How does a small helical protein hold on to a surface that changes character every few residues? The target here is a c-type cytochrome from Devosia, one of a family of haem proteins that carry electrons. The site offers a positively charged pair, R47 and R48, with the acidic E51 close by in sequence. It also offers greasy side chains in F60, V61, F91 and L95, and a loop running through S85, A86, D87, M88, P89 and A90, where one acid sits among mostly small or nonpolar neighbours. A binder has to answer charge with charge, cover the grease, and still fit closely against the loop.

Target sequence: MKTYQRLALVLATLLAPALPGFAEDTAPSTPTSLAETIALGEPIYIRRCQECHGAKGGGFVGPKLSGNQRLANAEFVIRQITNGSADMPAFGKRLTPEELLAVGTYVRNSWDNSFGAFTE

The binder is a minibinder of 66 residues. Two of its helices, helix 1 and helix 3, do most of the touching. D4 and D7 form salt bridges with the target's R47 and R48, R14 does the same with E51, and K58 with D87. Between these charges, A13, V17, M55, A59 and I62 cover F60, V61 and their surroundings.

Starting design: EDLDPADLHPRLARLIVSAAAAGLSEEETRREARRLLERYRDKVDEEMMRSARAMMEKALRIAFGQ

The two are predicted to dock like this:
């Protein structure tokens, strides 16, 4: 009976994070944890950013991100990713707001960075 | 072919690094990079293409020490 009980508990926990129902509908009332947001951002970074900024944020054609104090400003990071620059593409039309937040949070908290959640 | 506009910049960066590591000259590498840009001509808008060309020139300067 142990196996069934553990599986049922895990499934029920995962399916009911919010009191009224699972976060099925775009309800913003269920906050995603910092760790979850970072995890969502990692695959986006690998696909979209890594070749220009390095697998460890060490830079190449894009600036070094690891240990970069400009990333302390979360609004700056999101706007930079959204709007791009002369040699960085704008991602605002290609990533959802959630994806923009996720990859922005990933770079702010990876490698030598530990700047925390976005809205602080 | 299934070309995603958002992949242009990372593919271009990877191409330049790989070509330089494989011993291509700067001119040969630029030629390959321009070939990649041409594949995207009808997949990205003018702003994206201009940004990609600017990134290409920067990447070439870095990779070939200019």
């Amino acid at each position: 009976m142990k196996t069934y009980q553990r599986l049922a508990l895990v499934l029920a926990t995962l399916l009911a994070p919010a009191l009224p129902g699972f976060a099925e509908d775009t309800a913003p009332s269920t906050p995603t944890s910092l760790a979850e947001t970072i995890a969502l951002g990692e695959p986006i970074y690998i696909r979209r950013c890594q070749e220009c900024h390095g697998a460890k944020g060490g830079g190449f054609v894009g600036p070094k991100l690891s240990g970069n104090q400009r990333l302390a400003n979360a609004e700056f990071v999101i706007r930079q990713i959204t709007n791009g620059s002369a040699d960085m593409p704008a991602f605002g039309k290609r990533l959802t707001p959630e994806e923009l937040l996720a990859v922005g949070t990933y770079v702010r908290n990876s490698w030598d960075n530990s700047f925390g959640a976005f809205t602080e | 072919e299934d070309l995603d506009p958002a992949d242009l910049h990372p593919r271009l960066a990877r191409l330049i690094v790989s070509a330089a590591a494989a011993g291509l000259s700067e001119e040969e590498t630029r030629r390959e990079a321009r070939r990649l840009l041409e594949r995207y001509r009808d997949k990205v808008d003018e702003e994206m293409m201009r940004s990609a060309r600017a990134m290409m020139e920067k990447a070439l300067r870095i990779a070939f020490g200019q």

Everything that follows is computed: the structures are predicted, and so is each verdict of better or worse, with no laboratory measurement behind either. The starting design is the first running best, and each step changes whichever design holds that place at the time.

Q: Begin in the middle of helix 3. A59 is a small residue on the binder that packs against the target's F60 and V61. Does A59Q help or hurt?

A: It hurts, and by a large margin in the prediction. The model no longer settles on a trustworthy placement for the complex, so there are no new contacts to read for Q59. A likely reason is size: glutamine is much larger than alanine, and the space beside F60 and V61 may be too tight for it. The starting design remains the running best.

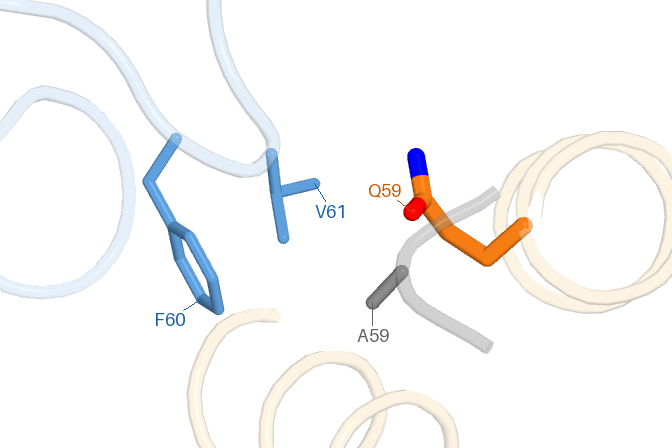
A59Q on the binder, shown with the target's F60 and V61. The close-ups each come from a single predicted structure, whose polar contacts are dashed; the discussion ignores those that don't recur across predictions.

Q: One residue earlier sits K58. Its side chain hydrogen-bonds to the backbone of the target's V61, packs on that same residue, and forms a salt bridge with D87. Would K58W hurt how this binder sticks to the target?

A: Yes, it's predicted to hurt, and badly. The modelled complex loses its definition, and W58 has no dependable contacts to report. Tryptophan is bulky and carries no charge, so it probably cannot replace lysine's salt bridge to the acidic D87. The running best is unchanged.

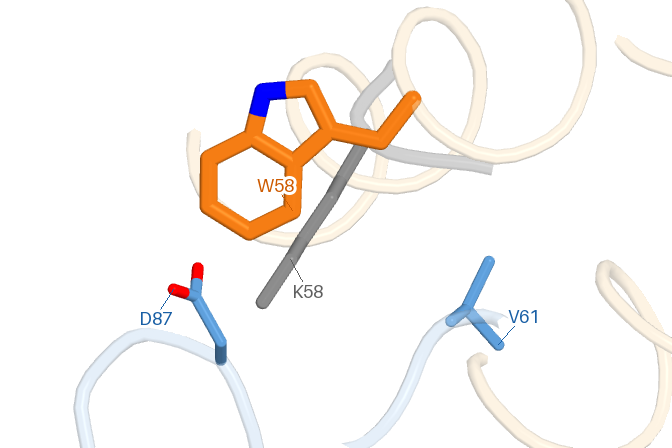
K58W on the binder, shown with the target's V61 and D87.

Q: Now M55, also on helix 3, a flexible nonpolar side chain resting against the target's V61 and D87. Suppose M55E were present. Would this binder become a poorer binder of the target?

A: Yes, a much poorer one, according to the prediction. The model offers no reliable arrangement in which to place E55. The plain chemical suspicion is charge: glutamate is negative, D87 is negative, and V61 offers nothing polar in its side chain to make up for it. The mutation is not carried forward.

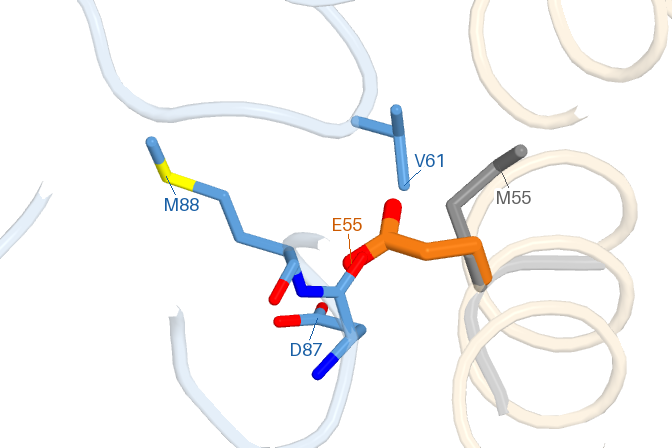
M55E on the binder, laid onto the earlier design's pose, with the target's V61, D87 and M88.

Q: Back to A59, the alanine against F60 and V61. Methionine is nonpolar, as those two neighbours are. I'm tempted to drop A59M from the panel. Would that mean missing a better binder?

A: No, drop it; binding is predicted to decline sharply. Again the model cannot place the partners with confidence, so M59 has no contacts we can trust. Methionine brings grease to a greasy spot and still fails, which makes size a more likely culprit than polarity. The running best stays put.

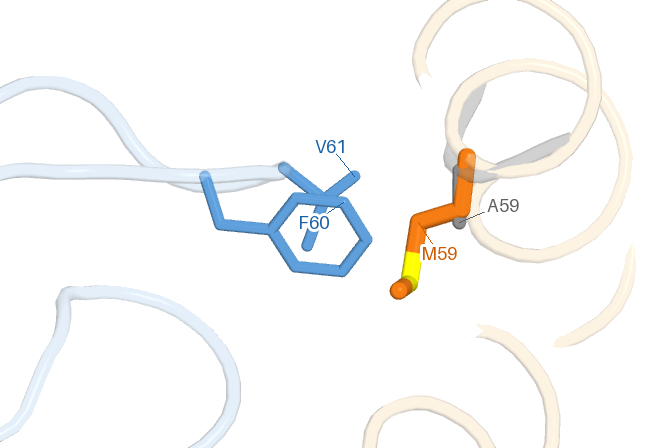
A59M on the binder, laid onto the earlier design's pose, with the target's F60 and V61.

Q: Cross to helix 1, where H9 packs on the target's P89. Tyrosine is also aromatic, but larger. Can you please tell me, is the H9Y variant better, worse, or the same as the running best for binding the target?

A: Worse, and far worse, in the model's ranking. No convincing pose emerges for Y9. One packing contact with a proline does not explain so large a drop, so the cause is best left open. What we can say is that keeping an aromatic ring is not enough here. The starting design is still the one to beat.

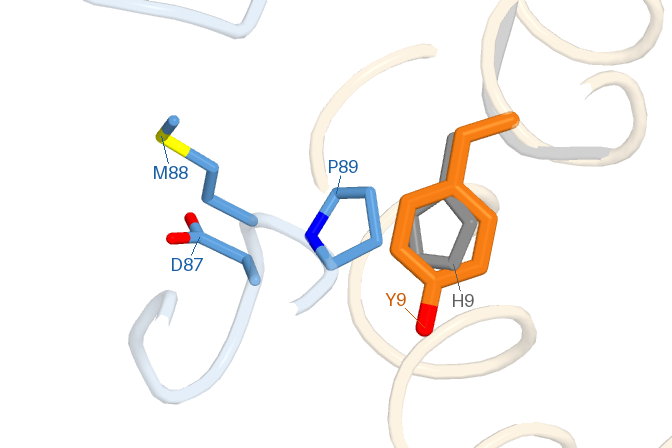
H9Y on the binder, shown with the target's D87, M88 and P89.

Q: Same position, different chemistry. H9 still packs on P89, and lysine would put a long, positively charged chain in its place. Does the H9K variant still hold onto the target as well as before?

A: No, it is predicted to hold on much less well. The interface cannot be modelled with any certainty, so K9 has no contacts to examine. The contacts of H9 don't explain this result either. An aromatic and a charged replacement have now both failed, so neither property alone accounts for the histidine's apparent value. The mutation is set aside.

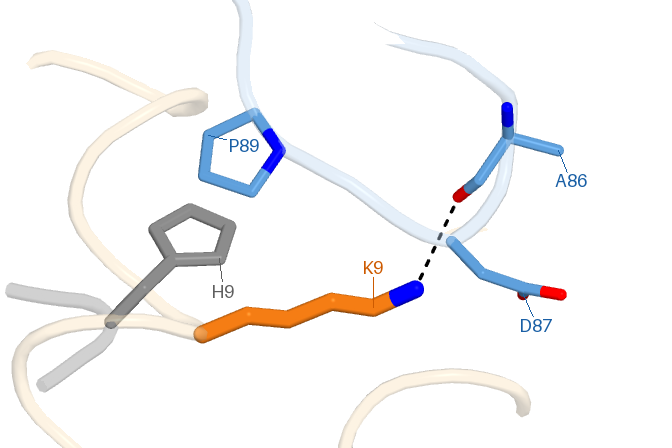
H9K on the binder, shown with the target's A86, D87 and P89.

Q: Further along helix 1, A13 packs on the target's E51 and F60. Phenylalanine would bring an aromatic ring close to F60. Does A13F help or hurt?

A: It hurts, with a large predicted loss. The model gives no dependable position for F13, so any hoped-for ring contact goes unseen. The likely trouble is bulk: a phenylalanine takes up far more room than an alanine, and the helix may sit too close to the target to admit it. The running best does not move.

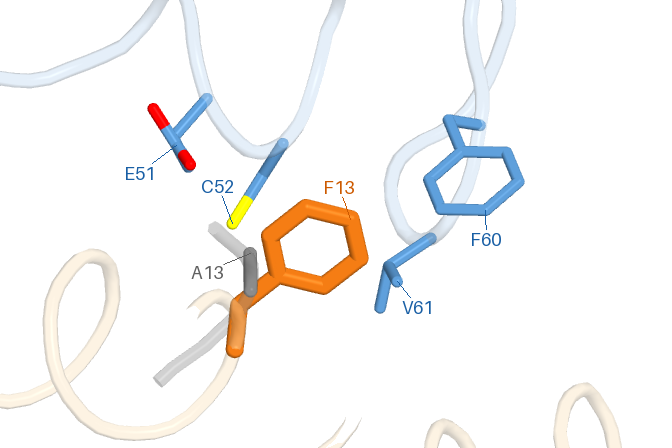
A13F on the binder, shown with the target's E51, C52, F60 and V61.

Q: Consider A59 once more, touching F60 and V61. Leucine is nonpolar and more compact than methionine. Would A59L hurt how this binder sticks to the target?

A: Yes, it's predicted to hurt, again severely. L59 joins the variants whose placement the model cannot commit to. Glutamine, methionine and leucine differ in polarity and shape, but all are larger than alanine, so a shortage of space remains the simplest inference. The starting design is kept.

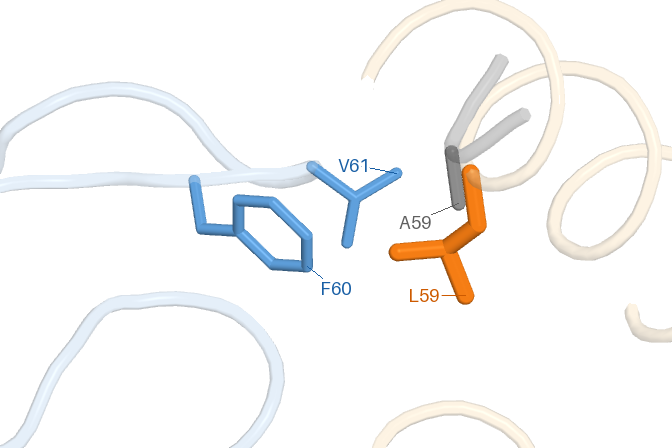
A59L on the binder, shown with the target's F60 and V61.

Q: S51 on helix 3 faces the loop, and its side chain hydrogen-bonds to the backbone of the target's A86. Threonine keeps the hydroxyl and adds one methyl group. Suppose S51T were present. Would this binder become a poorer binder of the target?

A: No, a better one, by a plain predicted margin. T51 now packs on A86, D87 and M88, though the hydrogen bond to A86 is no longer seen. Elsewhere, P10 gains a contact with the target's R48, while M55 loses its contact with D87. The extra methyl probably gives the loop more surface to rest on. S51T is carried forward, and this design becomes the running best.

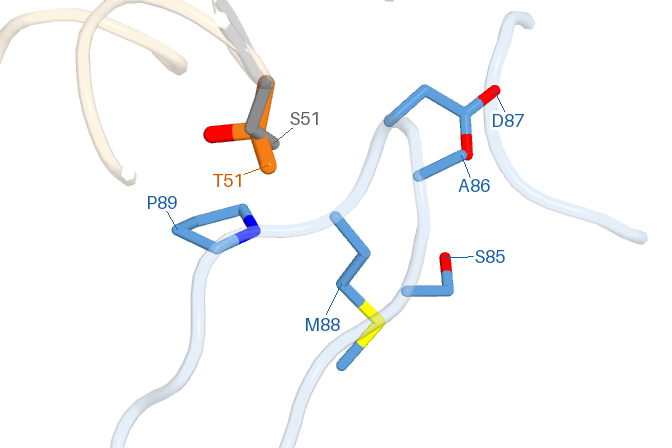
S51T on the binder, shown with the target's S85, A86, D87, M88 and P89.

Q: T51 now packs on A86, D87 and M88. Tyrosine also has a hydroxyl, but sets it on a large aromatic ring. I'm tempted to drop T51Y from the panel. Would that mean missing a better binder?

A: No, drop it; binding is expected to fall steeply. The model loses its grip on the complex, and no contacts can be assigned to Y51. Tyrosine is probably too large for a spot where threonine already lies against the loop. The running best keeps its threonine.

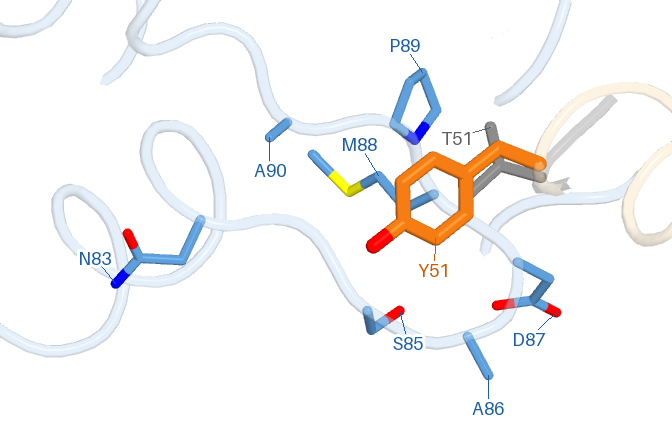
T51Y on the binder, shown with the target's N83, S85, A86, D87, M88, P89 and A90.

Q: E47 of the binder, on helix 3, uses its side chain to hydrogen-bond to the backbone of the target's A90. Arginine would reverse the charge. Can you please tell me, is the E47R variant better, worse, or the same as the running best for binding the target?

A: Worse, by a plain predicted margin, though the model still proposes a readable complex. The binder's new arginine bonds to the backbone of the target's N83 instead of A90. Nearby losses come with it: A6 and P10 no longer touch the target's R48, and T51 no longer touches M88. A longer side chain of opposite charge likely disturbs the local fit, and one new hydrogen bond doesn't appear to repay that. E47 stays.

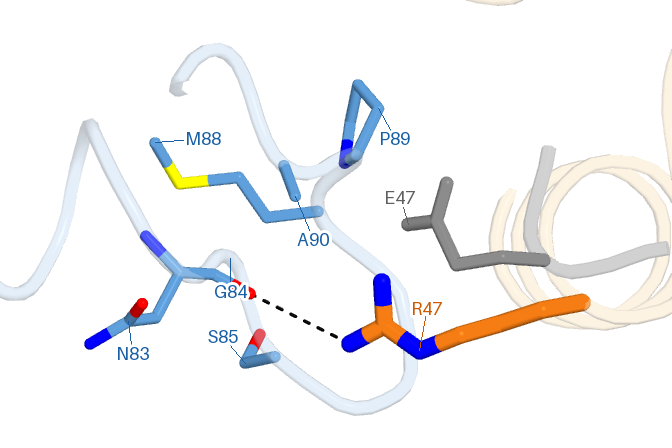
E47R on the binder, shown with the target's N83, G84, S85, M88, P89 and A90.

Q: Near the end of helix 3 is A63, which makes no steady contact with the target. Does the A63L variant still hold onto the target as well as before?

A: Yes, and even better, with a plain predicted gain. L63 packs on the target's F60. Leucine's larger nonpolar side chain probably reaches a greasy surface that alanine leaves uncovered. Compare A59, where the same residue fails: what matters is whether there is room. A63L joins S51T in the new running best.

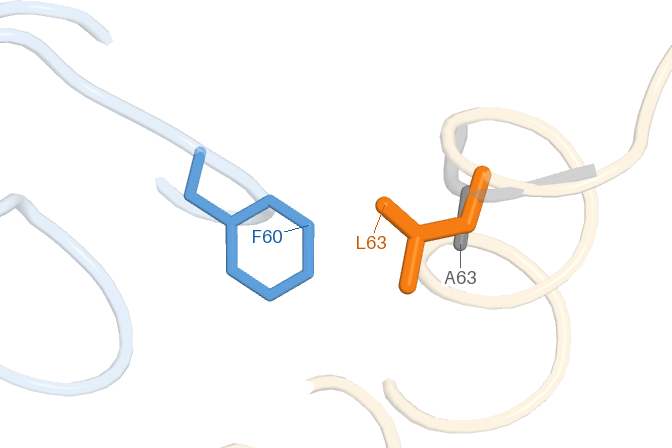
A63L on the binder, shown with the target's F60.

Q: At the start of helix 1, A6 packs on the target's R48 and also hydrogen-bonds to it through its own backbone. Does A6L help or hurt?

A: It helps, and the predicted gain is large. L6 packs on R48, F91, R94 and L95, although the backbone hydrogen bond is no longer listed. The likely reason is nonpolar coverage: leucine can cover F91 and L95, which the alanine does not touch. The mutation is kept, and the running best now carries S51T, A63L and A6L.

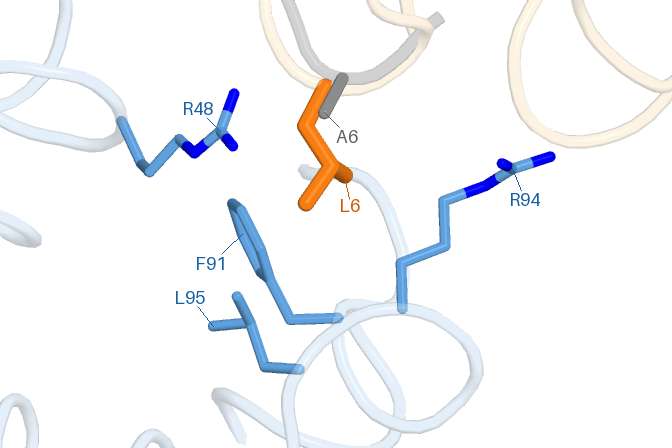
A6L on the binder, shown with the target's R48, F91, R94 and L95.

Q: R14, on helix 1, packs on the target's E51 and forms a salt bridge with it. Serine is short and uncharged. Would R14S hurt how this binder sticks to the target?

A: No, likely no real effect. The salt bridge disappears, yet S14 still packs on E51, and the prediction comes out about level. Perhaps this salt bridge adds little to the modelled binding. With no gain to justify a change, the running best keeps R14.

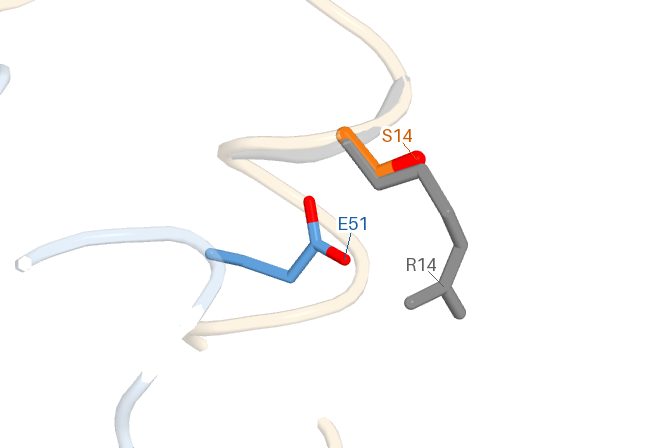
R14S on the binder, shown with the target's E51.

Q: In the present running best, A59 packs on the target's F60. Glutamate would be both larger and negatively charged. Suppose A59E were present. Would this binder become a poorer binder of the target?

A: Yes, a far poorer one, as predicted. The model finds no firm placement, and E59 has no contacts to interpret. Size fits this failure as it fits the other replacements tried here, and a charge beside F60 may add to the problem. A59 remains.

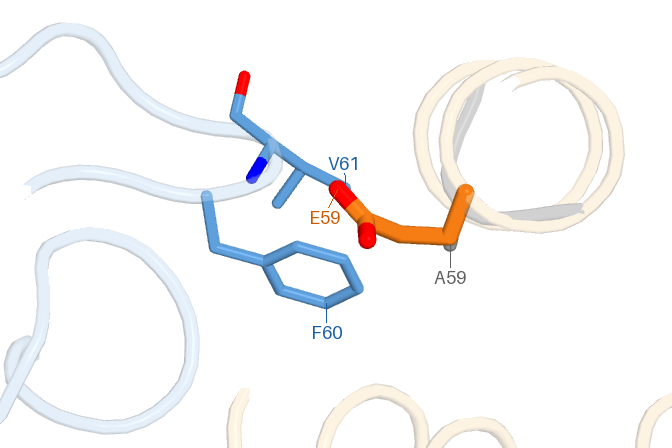
A59E on the binder, laid onto the earlier design's pose, with the target's F60 and V61.

Q: K58 still bonds to the backbone of V61, packs on V61 and forms its salt bridge with D87. Histidine is shorter, but it can also hydrogen-bond. I'm tempted to drop K58H from the panel. Would that mean missing a better binder?

A: No, it is predicted to bind about the same. H58 keeps the packing and the backbone hydrogen bond at V61, and a hydrogen bond to D87 replaces the salt bridge. Histidine probably matches enough of lysine's polar contacts to hold level, which tryptophan did not manage. The running best keeps its lysine.

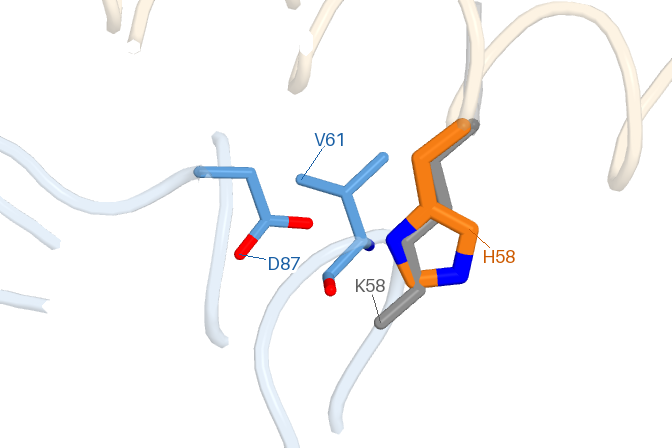
K58H on the binder, shown with the target's V61 and D87.

So the overall best is the starting design with S51T, A63L and A6L, and it is predicted to be far better than where it began.

Final design: EDLDPLDLHPRLARLIVSAAAAGLSEEETRREARRLLERYRDKVDEEMMRTARAMMEKALRILFGQ

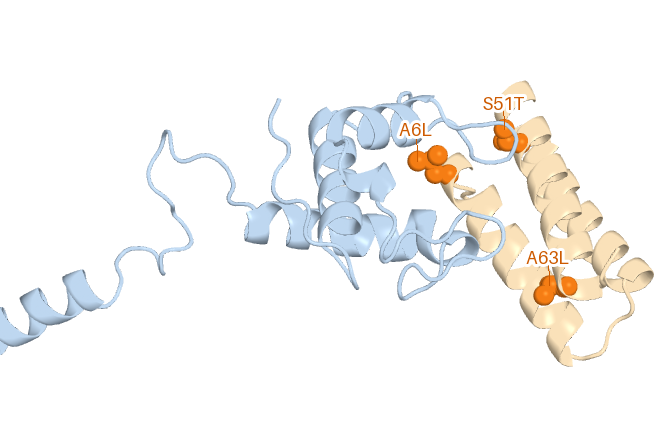
The whole final complex, with the target in pale blue, the binder in pale orange, and the changed side chains at positions 6, 51 and 63 as orange spheres.

What does this target want from a binder? The predictions favor nonpolar side chains wherever there is room for them. Leucine at position 6 covers F91 and L95 beside the arginines R48 and R94, and leucine at 63 covers F60. They also favor restraint where the fit is close. Position 59 keeps its alanine against every larger residue tried, and position 13 appears to want a small residue too, though only phenylalanine tests it. At 51, threonine suits the A86 to M88 stretch better than serine, while tyrosine seems too much.

Polar partners matter unevenly. At 58, lysine or histidine serves, since each can bond to V61's backbone and to D87; tryptophan does not. At 55, methionine is favored over a negative charge near D87. At 47, glutamate is favored over arginine. At 14, the salt bridge to E51 looks dispensable. At 9, histidine is best left alone, for reasons the contacts don't reveal. D4 and D7 hold their salt bridges to the target's R47 and R48 in the final model, but no step tests them, so their worth is a sensible assumption and not a finding.

The thing to avoid, then, is bulk or mismatched charge where the helices already sit close. Whether any of these designs truly binds is a question for the bench.